Antibody substitutions against a Chloroflexota DUF4258 domain

The target is a DUF4258 domain-containing protein from Chloroflexota.

Target sequence: MPYRVSNHAREEAQRRGIPMELIQQVMASPGQIVAAHRGRNAYQSKVEIDGALYLVRIIVELGDPTSIITVYRTSKIEKYWSSDE

Starting antibody Fv, with the heavy and light chains each numbered sequentially: VH: EVKLEESGGGLVQPGGSMKLSCVASGFTSDDYYFNWVRQSPEKGLEWVAEISSEEDVIVTYYAESVKGRFTISSDKSKRSVYLQMNNLRAEDTGIYFCSLLVGGSNYWGQGTLVTVSS VL: QAVVTQESALTTSPGETVTLTCRSSTGAVIKPDIVNWVQEKPDHLFTGLIGGNFKRTPGVPARFSGSLIGDKAALTITGAQTDDEAIYFCALIFPDPTVFGGGTKLTVL

A model of the two together, with the target as the first chain:
Amino acid sequence: MPYRVSNHAREEAQRRGIPMELIQQVMASPGQIVAAHRGRNAYQSKVEIDGALYLVRIIVELGDPTSIITVYRTSKIEKYWSSDE
Amino acid sequence: EVKLEESGGGLVQPGGSMKLSCVASGFTSDDYYFNWVRQSPEKGLEWVAEISSEEDVIVTYYAESVKGRFTISSDKSKRSVYLQMNNLRAEDTGIYFCSLLVGGSNYWGQGTLVTVSS
Amino acid sequence: QAVVTQESALTTSPGETVTLTCRSSTGAVIKPDIVNWVQEKPDHLFTGLIGGNFKRTPGVPARFSGSLIGDKAALTITGAQTDDEAIYFCALIFPDPTVFGGGTKLTVL
């Protein structure tokens, strides 16, 4: 699926230590796709960093092309992860 | 116990500037979305701007009618949200409300009146 | 830009069930997380009723509920009371922008 990465998302990824390779991996094979604010989708995967488990969330607006609006990682996995999938 | 209190409204001439404030209390830190919404007899309720916070990632949104003239901002330490309004027009006249969506709940303040008149 | 349409006025009686609807010009409303409902009473007193995924705001009576009905969002008042007489607005939170409906004036006689 082709997608565009916004300047904001690139800046947030750099600020938060999320390499572009990880974004590419999550977009290609997300652990889950769930609803996000303003009718968007979150492509999200659990990732182990330095022995701790994090959730990487990529906020996506579907379109032609699909756009990555922002990205972050969080230790609050249960807050966002759907356990029934 | 969530309370929102707007302030800063008043009378201003066309082309002038004004800054509105919204002080919020009584909610815990979750993902949250503050909005400014205005009411006028001519247009009813009109959404103006949003500032969102998810894991401290801040994103802002604006109605087309205010882009380039209005700026929404926040100060987390003061639990405050602001609306800087520049180049004001008569059609910006209305009662401006701060609203908060947090934990799925929807809260509104009492409003502050903005009058743009010569 | 989307237009959000609500009934301009509805009349009900105490104890009756009444449903207000909220339609988008761009298509069916299928995402419960984008739908909000707010009540206006005199003088410009707004109370948020329903937030994302039809969650009632704390303190809002259980007789208020949100749902999707057909291609519209809906607010149902089960057992209307005389103090439910008010104007009810829906808002649809699109990717950009958020759009309010024109409001429904509910009369309880």
């Amino acid at each position: 699926m082709p997608y565009r990465v916004s300047n904001h998302a690139r800046e947030e990824a750099q600020r938060r230590g999320i390499p572009m390779e990880l974004i590419q991996q999550v977009m290609a094979s997300p652990g889950q796709i769930v609803a996000a604010h303003r009718g968007r989708n979150a492509y999200q995967s659990k990732v182990e960093i330095d022995g701790a488990l994090y959730l990487v969330r990529i906020i996506v607006e579907l379109g032609d092309p699909t756009s990555i609006i922002t990205v972050y990682r969080t230790s609050k996995i249960e807050k966002y992860w759907s356990s029934d999938e | 116990e969530v309370k929102l209190e707007e302030s800063g409204g008043g009378l201003v001439q066309p082309g002038g500037s004004m800054k509105l404030s919204c002080v919020a209390s009584g909610f815990t830190s979750d993902d949250y979305y503050f909005n400014w919404v205005r009411q006028s007899p001519e247009k009813g309720l009109e959404w103006v701007a949003e500032i969102s916070s998810e894991e401290d990632v801040i994103v802002t949104y604006y109605a087309e009618s205010v882009k380039g003239r209005f700026t929404i901002s926040s100060d987390k330490s003061k639990r405050s949200v602001y609306l800087q309004m520049n180049n004001l027009r008569a059609e910006d006249t209305g009662i401006y409300f701060c609203s908060l969506l947090v934990g799925g709940s929807n809260y509104w303040g009492q409003g502050t009146l903005v009058t743009v008149s010569s | 830009q989307a237009v959000v349409t609500q009934e301009s006025a509805l009349t009900t009686s105490p104890g009756e069930t009444v449903t207000l609807t909220c339609r988008s010009s761009t298509g069916a409303v299928i995402k419960p997380d984008i739908v909000n409902w707010v009540q206006e009473k005199p003088d410009h007193l707004f109370t948020g009723l329903i937030g994302g995924n039809f969650k009632r705001t704390p303190g809002v009576p259980a007789r208020f509920s949100g749902s999707l009905i057909g291609d519209k969002a809906a607010l149902t008042i089960t057992g209307a009371q005389t103090d439910d007489e008010a104007i009810y607005f829906c808002a649809l939170i699109f990717p950009d922008p958020t759009v309010f409906g024109g409001g429904t004036k509910l009369t309880v006689l």

Every structure and binding outcome here comes from computation, not from experiment.

1. The first candidate makes heavy Y33R in the starting design, and the predicted effect on affinity is strongly detrimental. In CDR-H1, Tyr33 lies against target His37. Arginine still reaches that ring, but heavy Glu50 loses both its hydrogen bond and its packing with His37. New contacts elsewhere, including a salt bridge from heavy Glu54 to target Arg57, do not make up the difference. A flexible cation probably suits this spot less well than an aromatic ring, particularly with target Arg38 nearby. The starting design remains the running best.

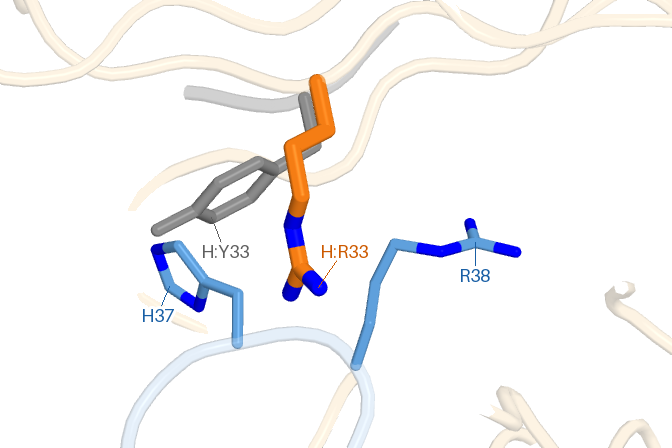
Heavy Y33R beside target His37 and Arg38, with the old side chain in gray, the new one in orange and target residues in blue. Dashes in these pictures mark polar contacts in a single prediction; a bond that most other predictions lack is treated as absent in the text.

2. Adding light I34F should make binding weaker. Ile34, in CDR-L1, only grazes target Arg38 and Gly39, whereas phenylalanine rests against Gly39, and heavy Ile58 gains a backbone hydrogen bond to target His8. However, light Lys31 loses its bond to the Gly39 backbone, and heavy Glu54 lets go of target Tyr72. The larger ring may gain its contact by displacing more useful ones, and it is not kept.

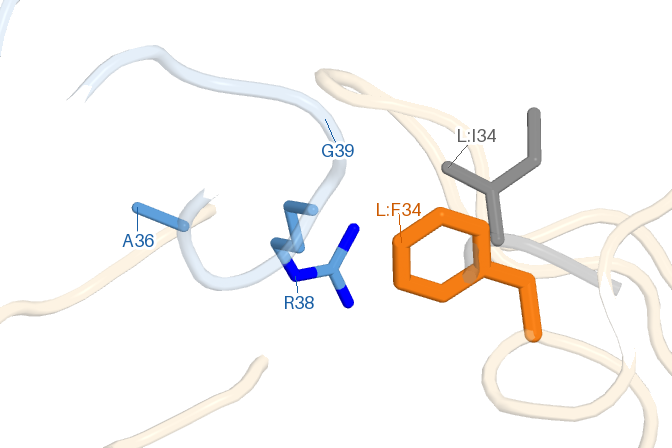
Light I34F with target Ala36, Arg38 and Gly39.

3. With light K31R, the prediction is an improvement over the running best. Lys31, also in CDR-L1, hydrogen-bonds only to the backbone of target Gly39. Arginine keeps that bond, lies along Gly39, and adds bonds to the backbone of target Ala36 and Arg40 and to Asn41. Both side chains are positive, so the likely advantage is geometric: the broad guanidinium group can donate hydrogen bonds in several directions. This candidate becomes the running best.

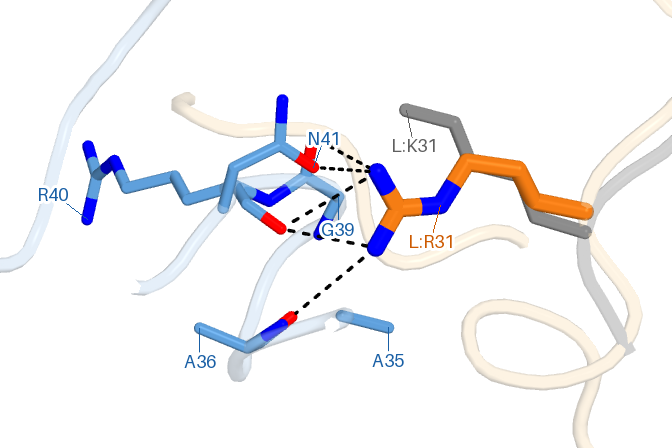
Light K31R with target Ala36, Gly39, Arg40 and Asn41.

4. The expected effect of light P95Y on affinity is detrimental. Pro95, in CDR-L3, packs against target Glu61 and hydrogen-bonds to target Arg40 through its backbone. Tyrosine packs against both residues, but its backbone bonds to target Arg38 instead. The contacts do not clearly explain the decline, though giving up proline's rigidity may carry a cost in this loop. The running best is unchanged.

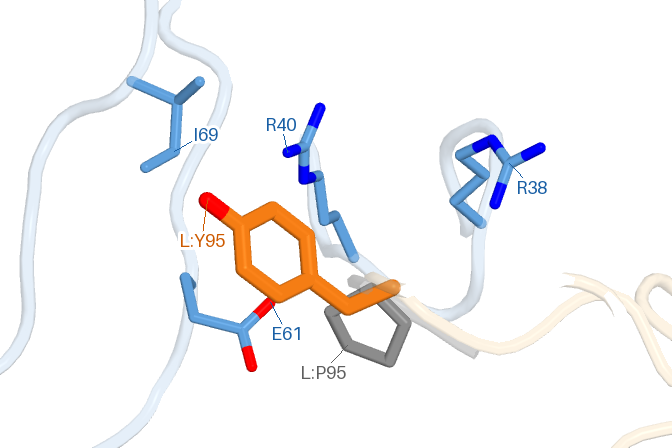
Light P95Y with target Arg38, Arg40 and Glu61.

5. Adding heavy L101F, light P95Y and light P97N together should make binding tighter. This time Tyr95 keeps the backbone bond to target Arg40, packs against Gly39, Arg40 and Glu61, and bonds to the backbone of Leu62. Asn97 makes a backbone hydrogen bond to target Arg38, which Pro97 hardly reached. Between them, light Asp96 gains a salt bridge to Arg40, while coming close to the like-charged Glu61. In CDR-H3, Leu101 only brushed target His37, and Phe101 has no stable contact. Heavy Asp31 and Glu55 give up some contacts with target Tyr80, Arg16 and Thr74. Removing the neighboring proline may let CDR-L3 seat the tyrosine better, but this comparison cannot divide the credit. All three substitutions enter the running best.

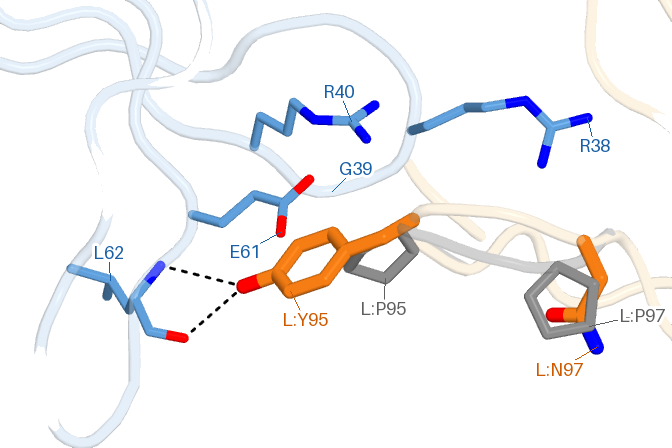
Light P95Y and P97N with target Arg38, Gly39, Arg40, Glu61 and Leu62.

6. The reversion light Y95P gives a predicted decline from the running best. Proline retains the packing on target Glu61 and bonds through its backbone to Arg38, but tyrosine's contacts with Gly39, Arg40 and Leu62 disappear. Read alongside candidate 4, this shows that the value of a residue depends on its surroundings. Tyrosine is disfavored with the original Pro97 and heavy Leu101, yet favored once those have changed. Tyr95 stays.

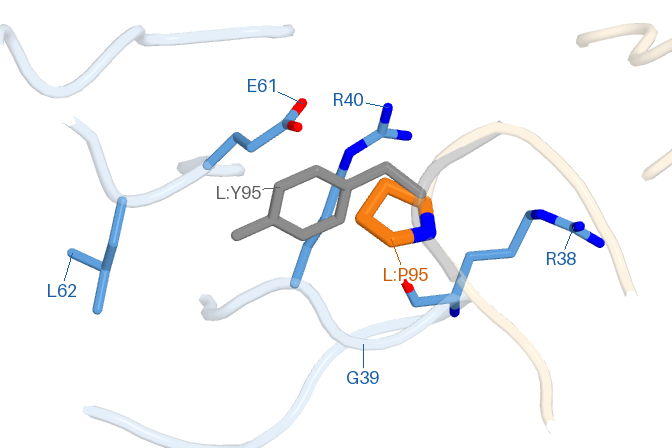
Light Y95P with target Arg38, Gly39, Arg40, Glu61 and Leu62.

7. For light T57V, essentially no effect on affinity is expected. Neither threonine nor valine at this CDR-L2 position makes a lasting contact with the target. Exchanging a hydroxyl for a methyl group away from the interface presumably leaves the target facing the same surface. The running best keeps Thr57.

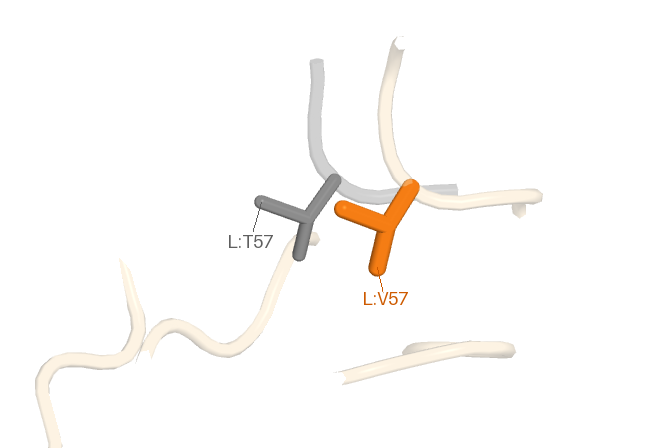
Light T57V, with no target residue near enough to be drawn.

8. Combining heavy Y33S, heavy V57L and light Y95R should weaken binding. Ser33 no longer reaches target His37. Arg95 keeps only the packing against target Glu61 and forms no salt bridge despite the opposite charges, while light Asp96 loses its bridge to target Arg40. In CDR-H2, Leu57 packs against target Thr70, where valine had only a glancing contact with Arg16. The loss of the two aromatic rings is a plausible cause, consistent with candidates 1 and 6, but no substitution is isolated here. None is carried forward.

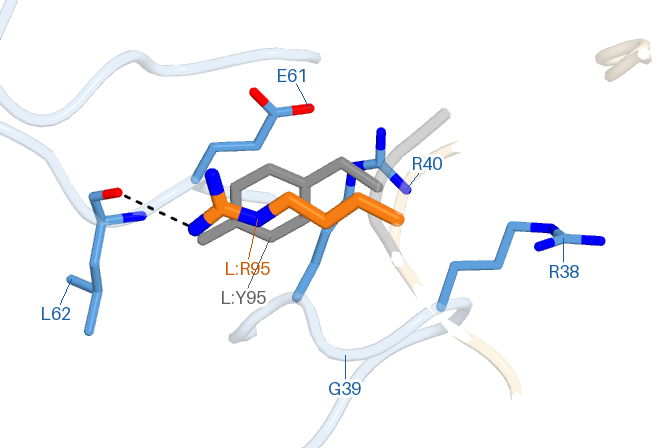
Light Y95R with target Gly39, Arg40, Glu61 and Leu62.

9. Light R31L is predicted to fall far below the running best in affinity. Leucine's side chain cannot hydrogen-bond, so the links to the backbone of target Gly39 and Arg40 and to Asn41 vanish, leaving only a faint touch on Gly39. Heavy Asp31 and Glu55 recover the contacts they lost in candidate 5, without rescuing the design. The order arginine, lysine, leucine suggests that this position rewards a long side chain rich in hydrogen-bond donors. Arg31 is retained.

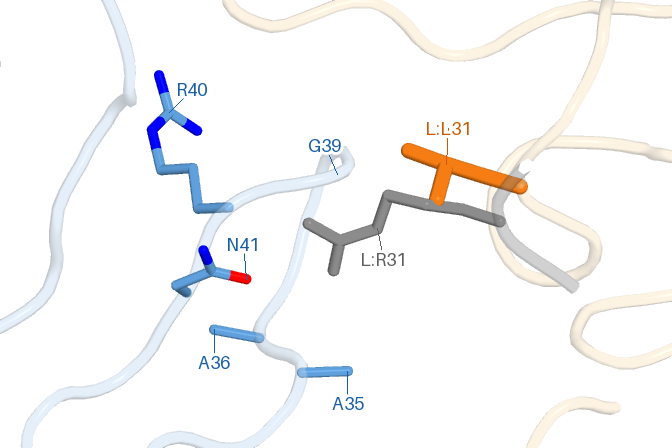
Light R31L with target Gly39, Arg40 and Asn41.

10. The computed effect of light D96R on affinity is negligible. Asp96 forms a salt bridge with target Arg40 while sitting near the negative Glu61. Arginine reverses the arrangement, bridging to Glu61 while sitting near the positive Arg40. Either charge meets both attraction and repulsion, which probably explains the tie. The running best keeps Asp96.

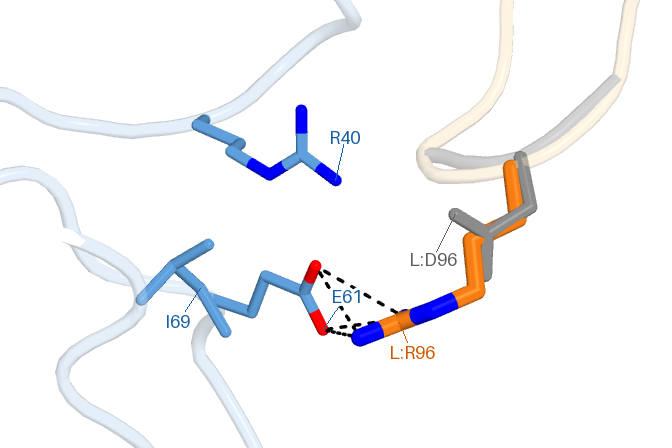
Light D96R with target Arg40 and Glu61.

11. Adding heavy V57M should tighten binding. Valine at this CDR-H2 position scarcely reaches target Arg16, whereas methionine packs against both Arg16 and Tyr72. A longer, unbranched side chain seems able to span the gap, and methionine is well suited to lying against an aromatic ring and the hydrocarbon part of an arginine. The leucine in candidate 8 met Thr70 instead, but its companion substitutions prevent a fair comparison. Met57 joins the running best.

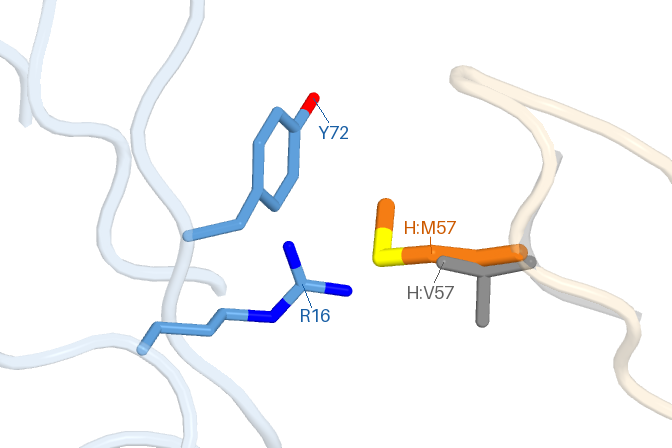
Heavy V57M with target Arg16 and Tyr72.

12. For light D96N, the prediction shows no real departure from the running best. The neutral amide replaces the salt bridge to target Arg40 with a hydrogen bond and removes the like-charge approach to Glu61. A weaker attraction is apparently offset by relief from repulsion. Negative, positive and neutral polar residues have now fared alike here, and Asp96 stays.

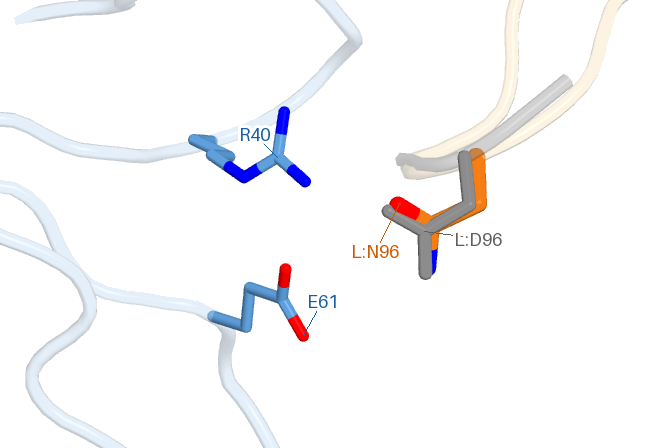
Light D96N with target Arg40 and Glu61.

13. The modelled effect of heavy E55W on affinity is detrimental. Glu55, in CDR-H2, forms a salt bridge with target Lys79, hydrogen-bonds to Thr74 and Tyr80, and packs against Tyr72 and Tyr80. Tryptophan settles differently, against target Ala36, His37, Ile59, Thr70 and Tyr72, with a backbone bond to Arg16. The pose shifts, and heavy Met57 loses its packing on Arg16 and Tyr72. Broad nonpolar contact seems a poor exchange for a well-matched carboxylate and the methionine's fit, so Glu55 is kept.

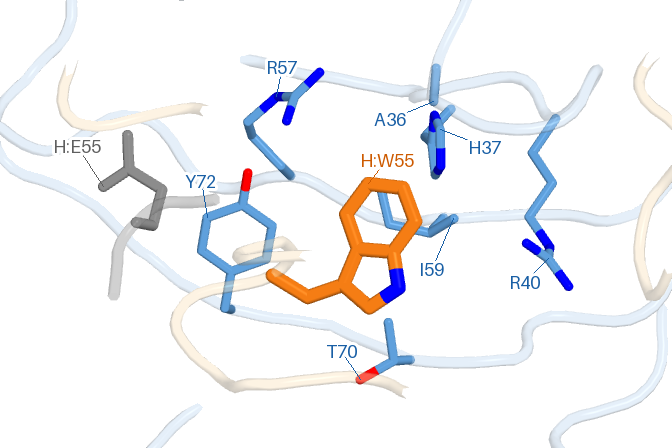
Heavy E55W, with the old binder laid onto the new pose, beside target Ala36, His37, Ile59, Thr70 and Tyr72.

14. Adding light I93V, Y95P and N97P together should make binding much weaker. Val93 packs against target Arg38 as isoleucine did. Pro95 lies against target Arg38, Arg40 and Glu61 but lacks tyrosine's hydrogen bonds, and Pro97 loses the backbone bond to Arg38. Light Asp96 also gives up its salt bridge. Y95P was already unfavorable in candidate 6. The steeper fall here may reflect the second proline restricting CDR-L3, although the valine could contribute too. The running best stands.

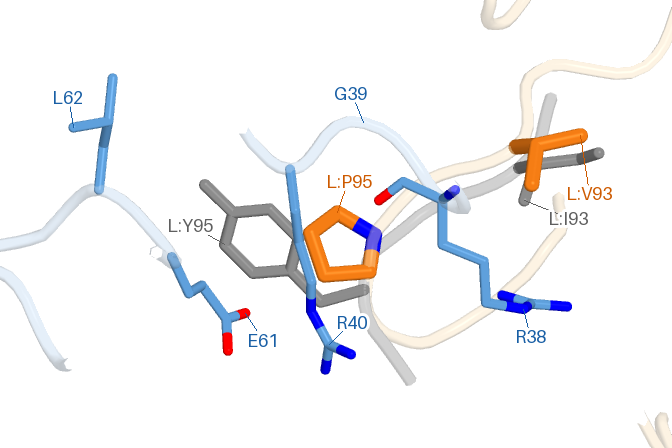
Light Y95P and I93V with target Arg38, Gly39, Arg40, Glu61 and Leu62.

15. With light N97Q, predicted affinity is about level with the running best. Glutamine makes the same backbone hydrogen bond to target Arg38 as asparagine. Around it, the backbone of light Tyr95 switches from target Arg40 to Arg38, light Phe94 loses its bond to Arg38, and heavy Met57 slips off target Arg16. Because residue 97 binds through its main chain, the length of its side chain probably matters little. Asn97 remains.

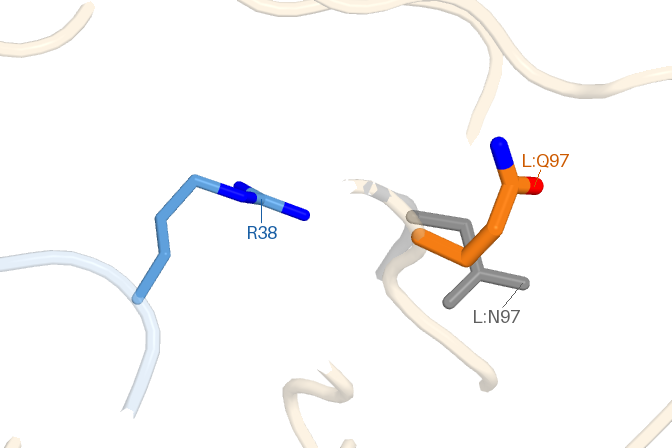
Light N97Q with target Arg38.

16. No appreciable effect on affinity is expected from heavy S52H. In CDR-H2, histidine packs against target His37, which serine only skimmed. Heavy Asp56 gains a salt bridge to target Arg16, and heavy Glu54 packs against target Tyr80. Against this, heavy Asp30 loses its bridge to target Lys76, and heavy Met57 leaves Arg16. The gains and losses appear to cancel, and the running best keeps Ser52.

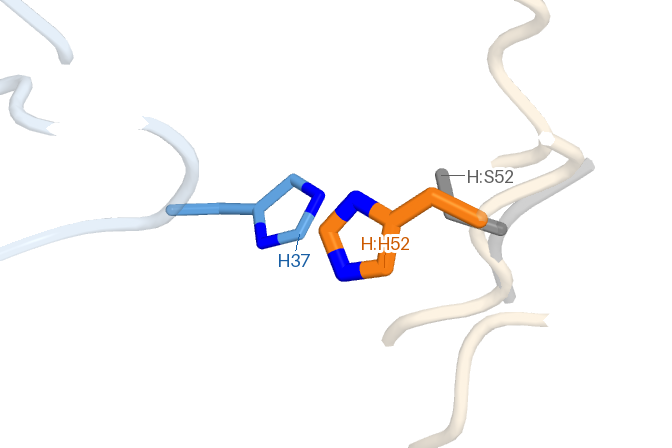
Heavy S52H with target His37.

17. Adding light F94P should make binding weaker. Phe94, in CDR-L3, hydrogen-bonds to target Arg38 through its backbone. Proline is left with only marginal contact, and light Tyr95 takes up backbone bonds to Arg38. A similar handover was harmless in candidate 15, so the lost bond alone is an incomplete explanation. Proline's restricted backbone or the missing aromatic ring may disturb the loop's shape. Phe94 is retained.

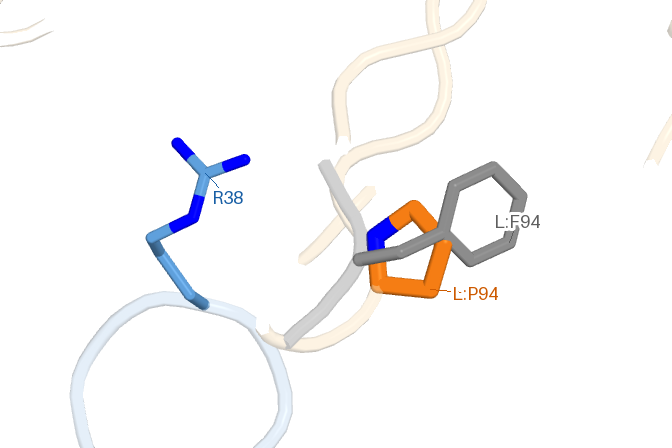
Light F94P with target Arg38.

The overall best is candidate 11, which carries heavy V57M and L101F with light K31R, P95Y and P97N. It is predicted to bind far better than the starting design, and its interface is modelled with confidence.

Final sequences: VH: EVKLEESGGGLVQPGGSMKLSCVASGFTSDDYYFNWVRQSPEKGLEWVAEISSEEDMIVTYYAESVKGRFTISSDKSKRSVYLQMNNLRAEDTGIYFCSLFVGGSNYWGQGTLVTVSS VL: QAVVTQESALTTSPGETVTLTCRSSTGAVIRPDIVNWVQEKPDHLFTGLIGGNFKRTPGVPARFSGSLIGDKAALTITGAQTDDEAIYFCALIFYDNTVFGGGTKLTVL

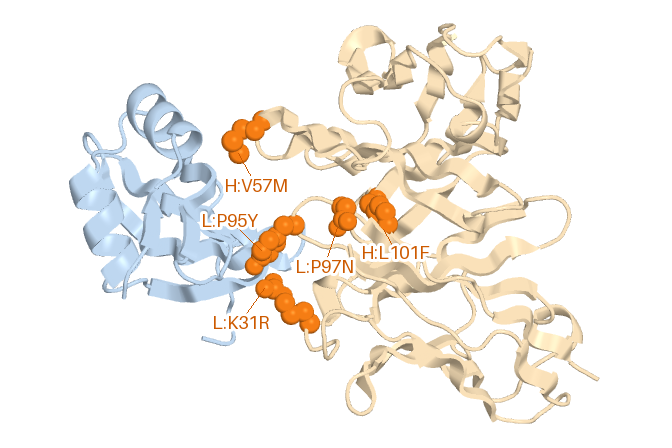
The whole final complex, with the target in pale blue, the binder in pale orange and the side chains that differ from the start as orange spheres.

The predictions favor a binder that holds the target segment from His37 to Asn41 with both chains. Light position 31 does best with arginine, donating hydrogen bonds to the target backbone and Asn41. Target Arg38 is met by a salt bridge from heavy Glu50, packing from heavy Tyr61 and light Ile93, and hydrogen bonds from light Thr98 and the backbone at light 94 and 97. Light 95 favors tyrosine across target Gly39, Arg40 and Glu61, but only alongside the changes at light 97 and heavy 101. At target His37, the preferred arrangement is the aromatic heavy Tyr33 with a hydrogen bond from heavy Glu50.

The heavy chain also meets the target's positive residues with carboxylates: Asp30 pairs with target Lys76, Asp31 and Glu55 with target Lys79, and Glu54 with target Arg57. Of these, only Glu55 was varied, and its polar contacts are favored over tryptophan's bulk. Heavy 57 favors methionine, long and flexible enough to reach target Arg16 and Tyr72. Light 96 tolerates either charge or a neutral amide, and the substitutions tried at light 57 and heavy 52 make little difference.

The predictions argue against leucine at light 31, arginine at heavy 33, bulky rings at light 34 or heavy 55, and prolines introduced into the remodelled CDR-L3. Throughout, a new contact is best judged together with what it displaces.